Fitting a nanobody to very short patch repair endonuclease

How does a binder grip a helical surface where small hydrophobic side chains lie beside long, charged ones? It must cover the former while finding polar partners for the latter. Our target, bacterial very short patch repair endonuclease, poses this problem to a nanobody. All structures and binding effects here are predictions from modelled interfaces, not measurements.

Target: MDIFTPEKRSELMRKVKTSSTGPEVKLRRLLRVAGIRGYRIKNNLPGRPDVVFPKRKVAIFVDGCFWHGCPVCNKKPKTNAEFWRRKIKENRQRDARVDELLARQGWSVVRIWEHELKKAPQEAVARVIRALEGRSGL

Starting nanobody, our first running best: QVQLQESGGGLVQAGGSLRLSCAVSGIPFKKYNFYWYRQAPGKQRELVAIITKRGYPIYADSAKGRFTISRDNTKNTVYLQMDNLKPEDTAVYYCNAFYRREEYWGQGTQVTVSS

This is the structural model for those sequences.
């Protein structure tokens, strides 16, 4: 039985995302420790990436594993499964459109799952470094 | 032409140490980051460590506390000191770099850790 109101459910999802935004803070800390400079966390780009490097045109998203449908975590909702399945599908379609929009504007996009930052944080940093060096796509 | 040439691999008993070297030519060495990767049989190539152009080391969890990456800008050489080696460290180790948006790999050096 789903005992949550729509507002309560939205609040819980924000709390889960806020608790999961620890990975975003962790990413920024890792970048700082690595001496990587020239990024901003505020921007008006499509999709509002979590970290951007304007000079190199690299945009980084930290994707919540539940919210964006992480195939590795594969968590299924306990209630309202069809609603959430459709919502996750919509999020993934929006992510793809955002990636295309950014690419057309000359941006390289790096999407990092929350679990990747938890389990393999240095490899996530390595992906950022490699993107800054222009490896992606060319 | 760009060349990355690894050396220093070999057979070592568990608990032992090896120092890998990557001699680099054809790149303005001081201006670039360098990477060590490894690949065990039947597994995907995985990051071991990065040494940034500013000399900052970054390690994969498997390497933390046991491996040390460094660079010598006068010899254009990257090092990987591997201590307290374990059989699961057995792999071909590759030096890697990006230059002018192209990725370069060395031929690899075999590290074998006997139990």

Residues are numbered sequentially along each chain, not by an antibody scheme. Every swap is in the binder.

Problem. Trial 1 changes tyrosine 35 to tryptophan, phenylalanine 98 to glutamate, arginine 101 to tyrosine and glutamate 103 to tryptophan. Tyr35 and Phe98 contact target Arg130 and Glu133, Glu103 salt-bridges Arg130, and Arg101 grazes Ser136 and Leu138. Should we expect affinity to rise or fall?

Solution. Expect a steep fall. No reliable bound arrangement emerges, perhaps because so many partners of Arg130 change together.

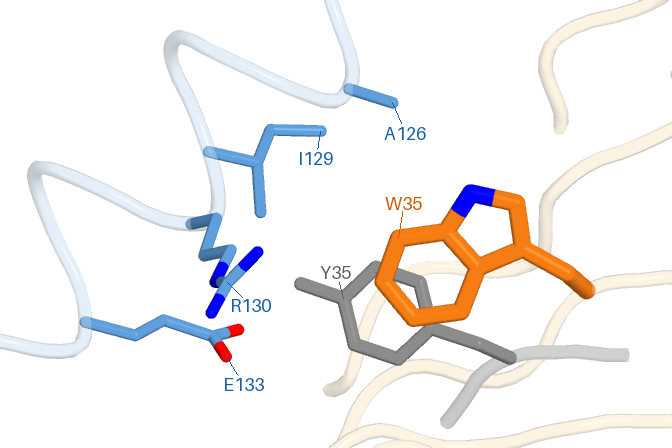
Tyrosine 35 to tryptophan near target Arg130 and Glu133, with the old side chain gray, the new orange and the target blue. In every panel, a dashed line is a polar contact in that particular model; the discussion ignores those that don't recur across predictions.

Problem. Suppose trial 2 changes tyrosine 35 to lysine, tyrosine 56 to glycine, tyrosine 59 to methionine and arginine 101 to proline. In CDR2, Tyr56 rests on target Val33 and Ala34, while Tyr59 brushes Gln122. What happens to predicted binding?

Solution. It weakens greatly, and the model cannot place the binder. Lysine may be repelled by target Arg130, though any of these swaps could contribute.

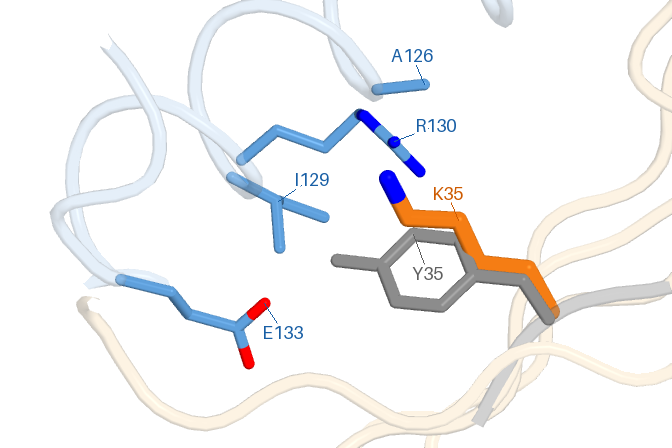
Tyrosine 35 to lysine, overlaid on the earlier pose near target Arg130 and Glu133.

Problem. Trial 3 changes tyrosine 35 to valine, tyrosine 56 to leucine, asparagine 96 to isoleucine and phenylalanine 98 to leucine. Asn96, in CDR3, hydrogen-bonds to target Arg130, which Tyr35 and Phe98 flank. Which way does modelled binding move?

Solution. Far downward, with no convincing complex. Aliphatic side chains cannot hydrogen-bond, so the target's charges may be left short of partners.

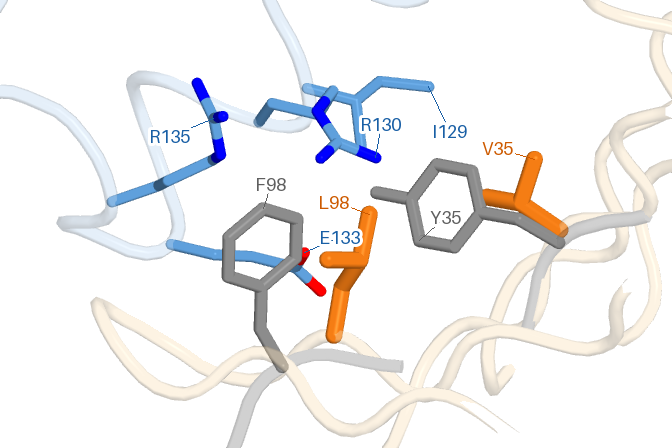
Phenylalanine 98 to leucine and tyrosine 35 to valine, overlaid on the earlier pose near target Arg130 and Glu133.

Problem. Trial 4 changes isoleucine 50 to asparagine and tyrosine 56 to phenylalanine. These CDR2 residues cover target Ala126 and the Val33–Ala34 pair, respectively. Is the expected effect enhancing or reducing?

Solution. Strongly reducing, and the docking becomes uncertain. Phenylalanine only drops a hydroxyl, so the likelier cause is polar asparagine on a hydrophobic patch.

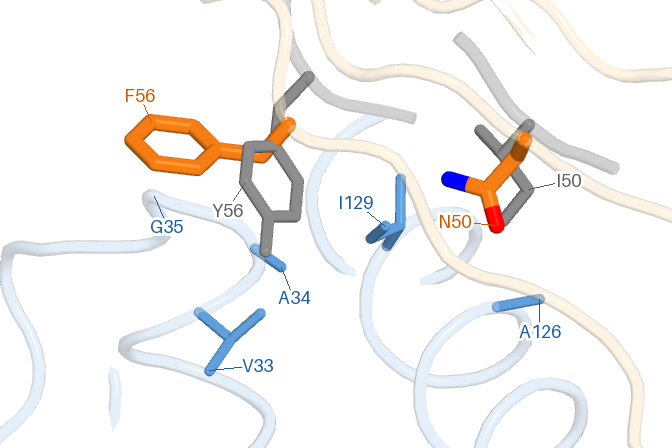
Tyrosine 56 to phenylalanine and isoleucine 50 to asparagine near target Val33, Ala34 and Ala126.

Problem. Suppose trial 5 changes tyrosine 35 to glutamate and asparagine 96 to leucine. Both original residues touch target Arg130. How would predicted binding respond?

Solution. It would drop sharply, leaving no dependable pose. An acid might suit Arg130, but target Glu133 is also close, and leucine forfeits a hydrogen bond.

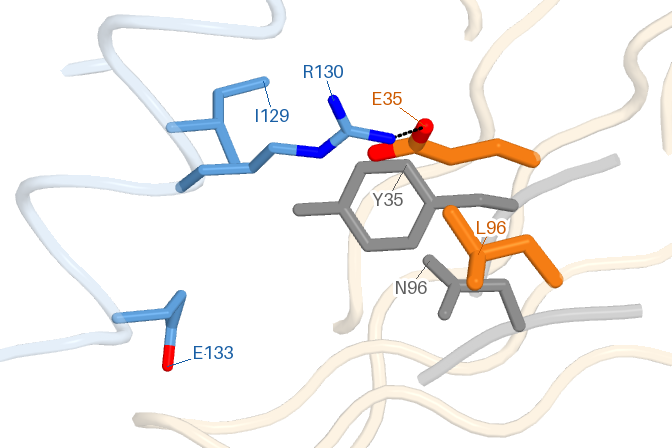
Tyrosine 35 to glutamate and asparagine 96 to leucine near target Arg130 and Glu133.

Problem. Trial 6 changes asparagine 33 to tyrosine, tyrosine 56 to asparagine, phenylalanine 98 to tryptophan and arginine 101 to tyrosine. Asn33, in CDR1, hydrogen-bonds to target Glu133, which Phe98 also touches. In which direction does computed binding go?

Solution. Steeply down, without a credible complex. Larger rings may crowd Glu133, but the swaps cannot be separated.

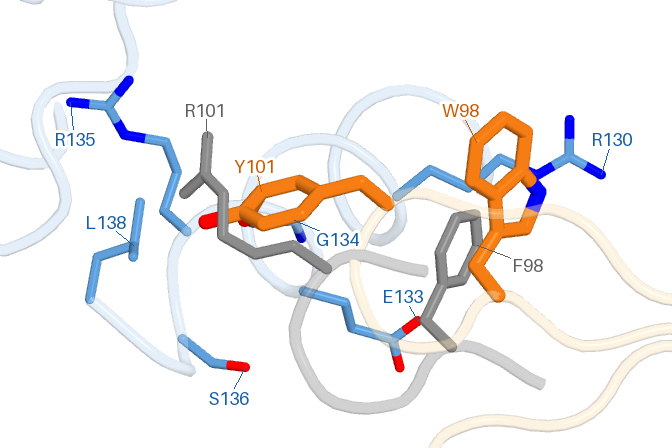
Arginine 101 to tyrosine and phenylalanine 98 to tryptophan near target Arg130, Glu133 and Ser136.

Problem. Trial 7 changes tyrosine 35 to glutamate and tyrosine 56 to tryptophan. The first ring lies on target Arg130, the second on Val33 and Ala34. Is affinity expected to gain or lose?

Solution. To lose heavily, with no settled placement. Sharing a swap with trial 5 casts suspicion on Glu35, although tryptophan may also be too bulky.

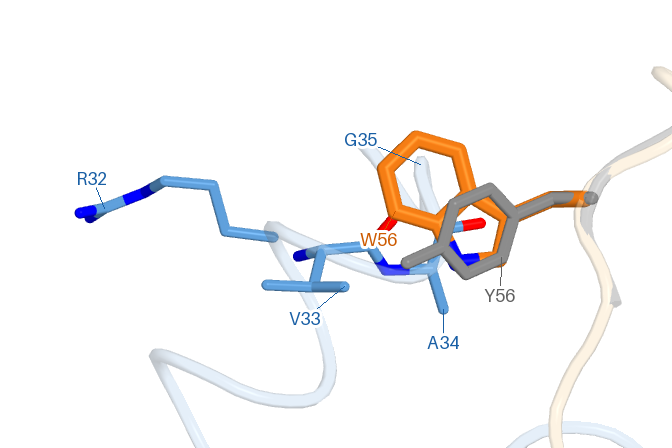
Tyrosine 56 to tryptophan, overlaid on the earlier pose near target Val33 and Ala34.

Problem. Suppose trial 8 changes tyrosine 59 to threonine and glutamate 103 to tyrosine. Tyr59 skims target Gln122, and Glu103 pairs with Arg130. What becomes of predicted binding?

Solution. Little changes, and the starting design remains the running best. Thr59 still skims Gln122. Tyr103 lies against Arg130, while Phe98 loses that contact. Ring packing may compensate for the missing salt bridge.

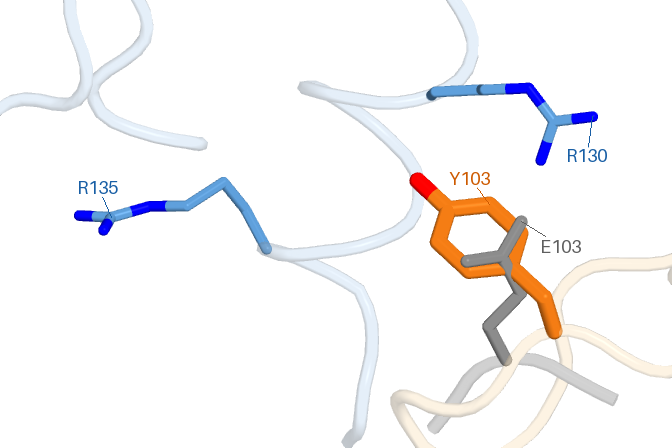
Glutamate 103 to tyrosine near target Arg130 and Arg135.

Problem. Trial 9 changes asparagine 33 to glycine, tyrosine 35 to arginine, arginine 54 to glutamine and tyrosine 59 to tryptophan. Asn33 and Tyr35 hydrogen-bond to target Glu133. Arg54 bonds to the backbone of target Gly35, near the like charge of Arg37. Which way does modelled binding shift?

Solution. Far downward, and no trustworthy pose remains. Any relief of repulsion at position 54 may be outweighed by losing Asn33 and putting arginine beside target Arg130.

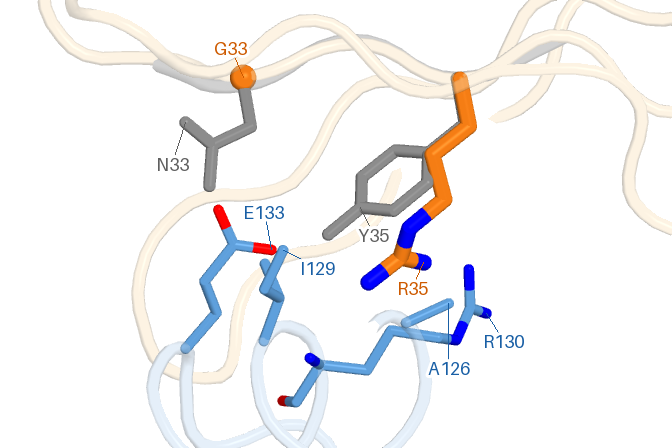
Tyrosine 35 to arginine and asparagine 33 to glycine, overlaid on the earlier pose near target Arg130 and Glu133.

Problem. Trial 10 changes asparagine 33 to serine, tyrosine 35 to asparagine, tyrosine 59 to lysine and phenylalanine 98 to lysine. All but Tyr59 contact target Glu133. Do we expect higher or lower affinity?

Solution. Much lower, with the binder's position unresolved. The shorter polar side chains may not reach Glu133, and Lys98 brings positive charge toward target Arg130.

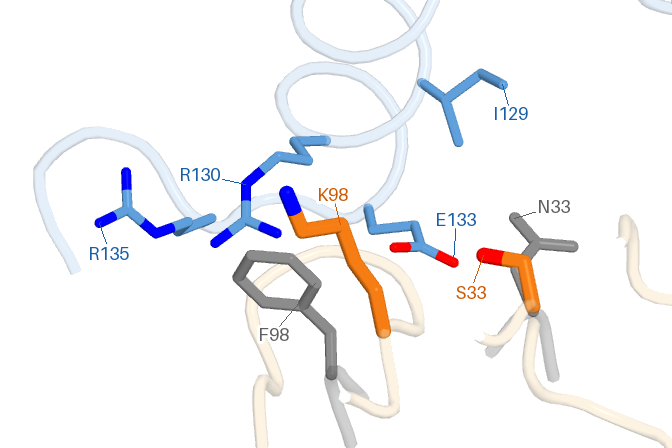
Phenylalanine 98 to lysine and asparagine 33 to serine, overlaid on the earlier pose near target Arg130 and Glu133.

Problem. Suppose trial 11 changes tyrosine 56 to phenylalanine, phenylalanine 98 to aspartate, arginine 100 to glycine and glutamate 102 to arginine. The rings cover target Val33, Ala34, Arg130 and Glu133; Arg100 and Glu102 make no lasting contact. What would predicted binding do?

Solution. It would improve greatly, and all four swaps enter the running best. Asp98 salt-bridges target Arg130, Gly100 hydrogen-bonds through its backbone to Glu133, and Phe56 covers Ala34 and Gly35. Arg102 stays unengaged. Framework Leu47 gains backbone hydrogen bonds to target Gln122 and Glu123. Better charge pairing and a more pliable CDR3 plausibly help, but no swap is isolated.

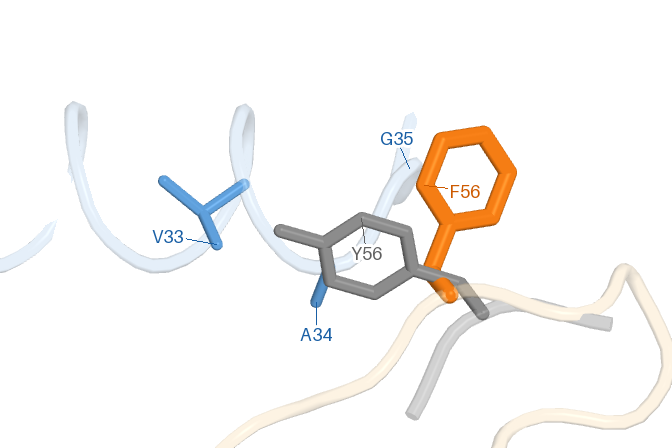
Tyrosine 56 to phenylalanine near target Val33, Ala34 and Gly35.

Problem. Trial 12 changes threonine 52 to serine, asparagine 96 to leucine, aspartate 98 to serine and arginine 101 to serine. Thr52 grazes target Ala34 and Ile129, Asn96 and Asp98 hold Arg130, and Arg101 now bonds to the backbone of Gly134. Where does computed binding go?

Solution. Sharply down, with no reliable complex. Stripping CDR3 of these polar links is the likely reason.

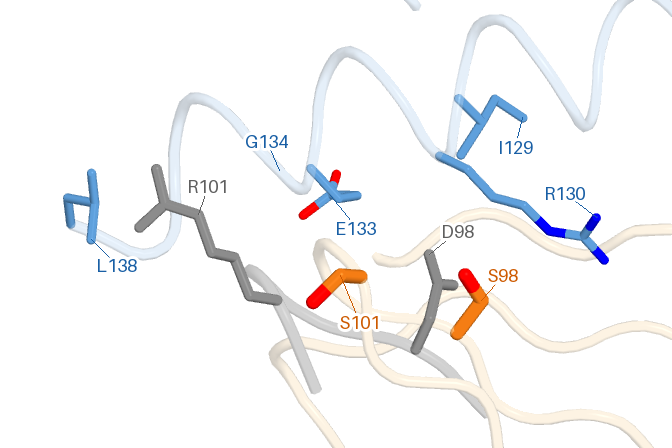
Aspartate 98 to serine and arginine 101 to serine near target Arg130 and Gly134.

Problem. Trial 13 changes isoleucine 50 to tryptophan and phenylalanine 56 to tyrosine. Ile50 sits against target Ala126 and Ile129, and Phe56 against Ala34 and Gly35. Is this expected to enhance or reduce affinity?

Solution. To reduce it greatly; the model finds no convincing fit. Tyr56 was accommodated in the starting design, so oversized Trp50 is the stronger suspect.

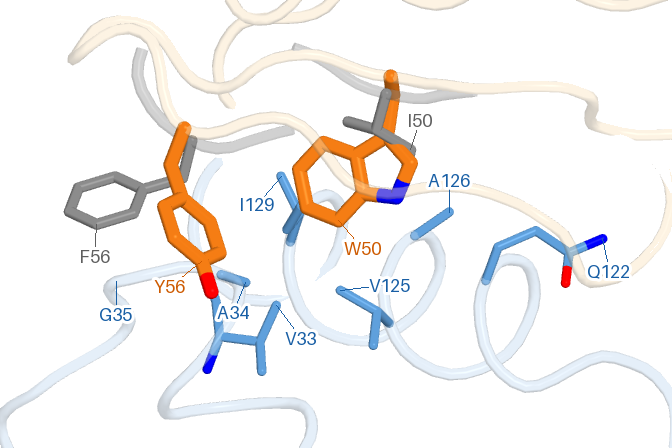
Isoleucine 50 to tryptophan and phenylalanine 56 to tyrosine, overlaid on the earlier pose near target Ala34, Ala126 and Ile129.

Problem. Suppose trial 14 changes asparagine 33 to histidine and glutamate 103 to alanine. These engage target Glu133 and Arg130, respectively. How would predicted binding fare?

Solution. It would weaken greatly. His33 keeps the hydrogen bond and adds packing on target Ile129 and Glu133, and Asp98 presses against Arg130, but Ala103 only brushes Arg135. Unlike tyrosine in trial 8, alanine offers Arg130 nothing in place of the salt bridge, which may explain the loss.

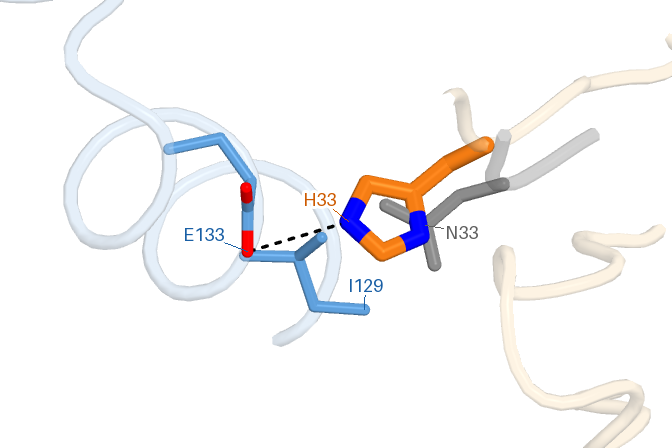
Asparagine 33 to histidine near target Ile129 and Glu133.

Problem. Trial 15 changes phenylalanine 56 to glycine and tyrosine 99 to histidine. Phe56 covers target Ala34 and Gly35, while Tyr99 grazes Glu133. Which way does modelled binding move?

Solution. Upward, and both swaps join the running best. Gly56 and His99 touch the target only lightly. However, Thr52 now packs against target Ala34 and hydrogen-bonds to its backbone, and Ile50 reaches Val125. Removing the ring may let CDR2 settle closer, though histidine could contribute.

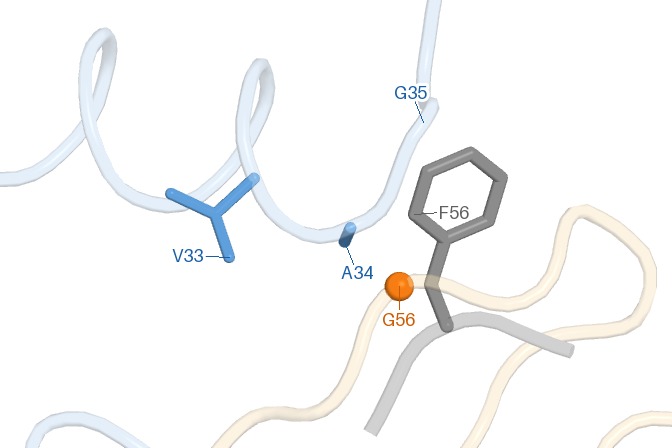
Phenylalanine 56 to glycine near target Val33, Ala34 and Gly35.

This design is the best overall, predicted to bind far better than the start, with a confidently modelled interface. It carries Gly56, Asp98, His99, Gly100 and Arg102.

Final nanobody: QVQLQESGGGLVQAGGSLRLSCAVSGIPFKKYNFYWYRQAPGKQRELVAIITKRGGPIYADSAKGRFTISRDNTKNTVYLQMDNLKPEDTAVYYCNADHGRREYWGQGTQVTVSS

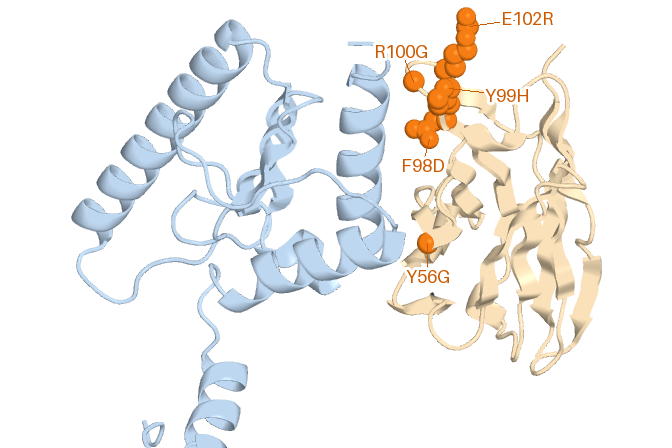
The final complex, with the target pale blue, the binder pale orange and side chains differing from the start as orange spheres.

What, then, do the predictions favor? Around target Arg130, they favor acids at binder positions 98 and 103, hydrogen bonds from Tyr37 and Asn96, and the ring of Tyr35. Target Glu133 takes binder Asn33, Lys53 and the Gly100 backbone, while binder Arg101 holds the backbone of target Gly134.

On the hydrophobic side, they favor medium aliphatic side chains: binder Ile50 on target Val125, Ala126 and Ile129, and binder Ile58 on target Leu30, Val33 and Ala34. Binder Leu47 and Thr52 secure the edges, and position 56 needs no ring.

The predictions argue against replacing binder Tyr35 or Asn33, putting polar or bulky residues at 50, making 96 hydrophobic, or leaving target Arg130 short of partners. Since every trial combines swaps, these preferences remain inferences.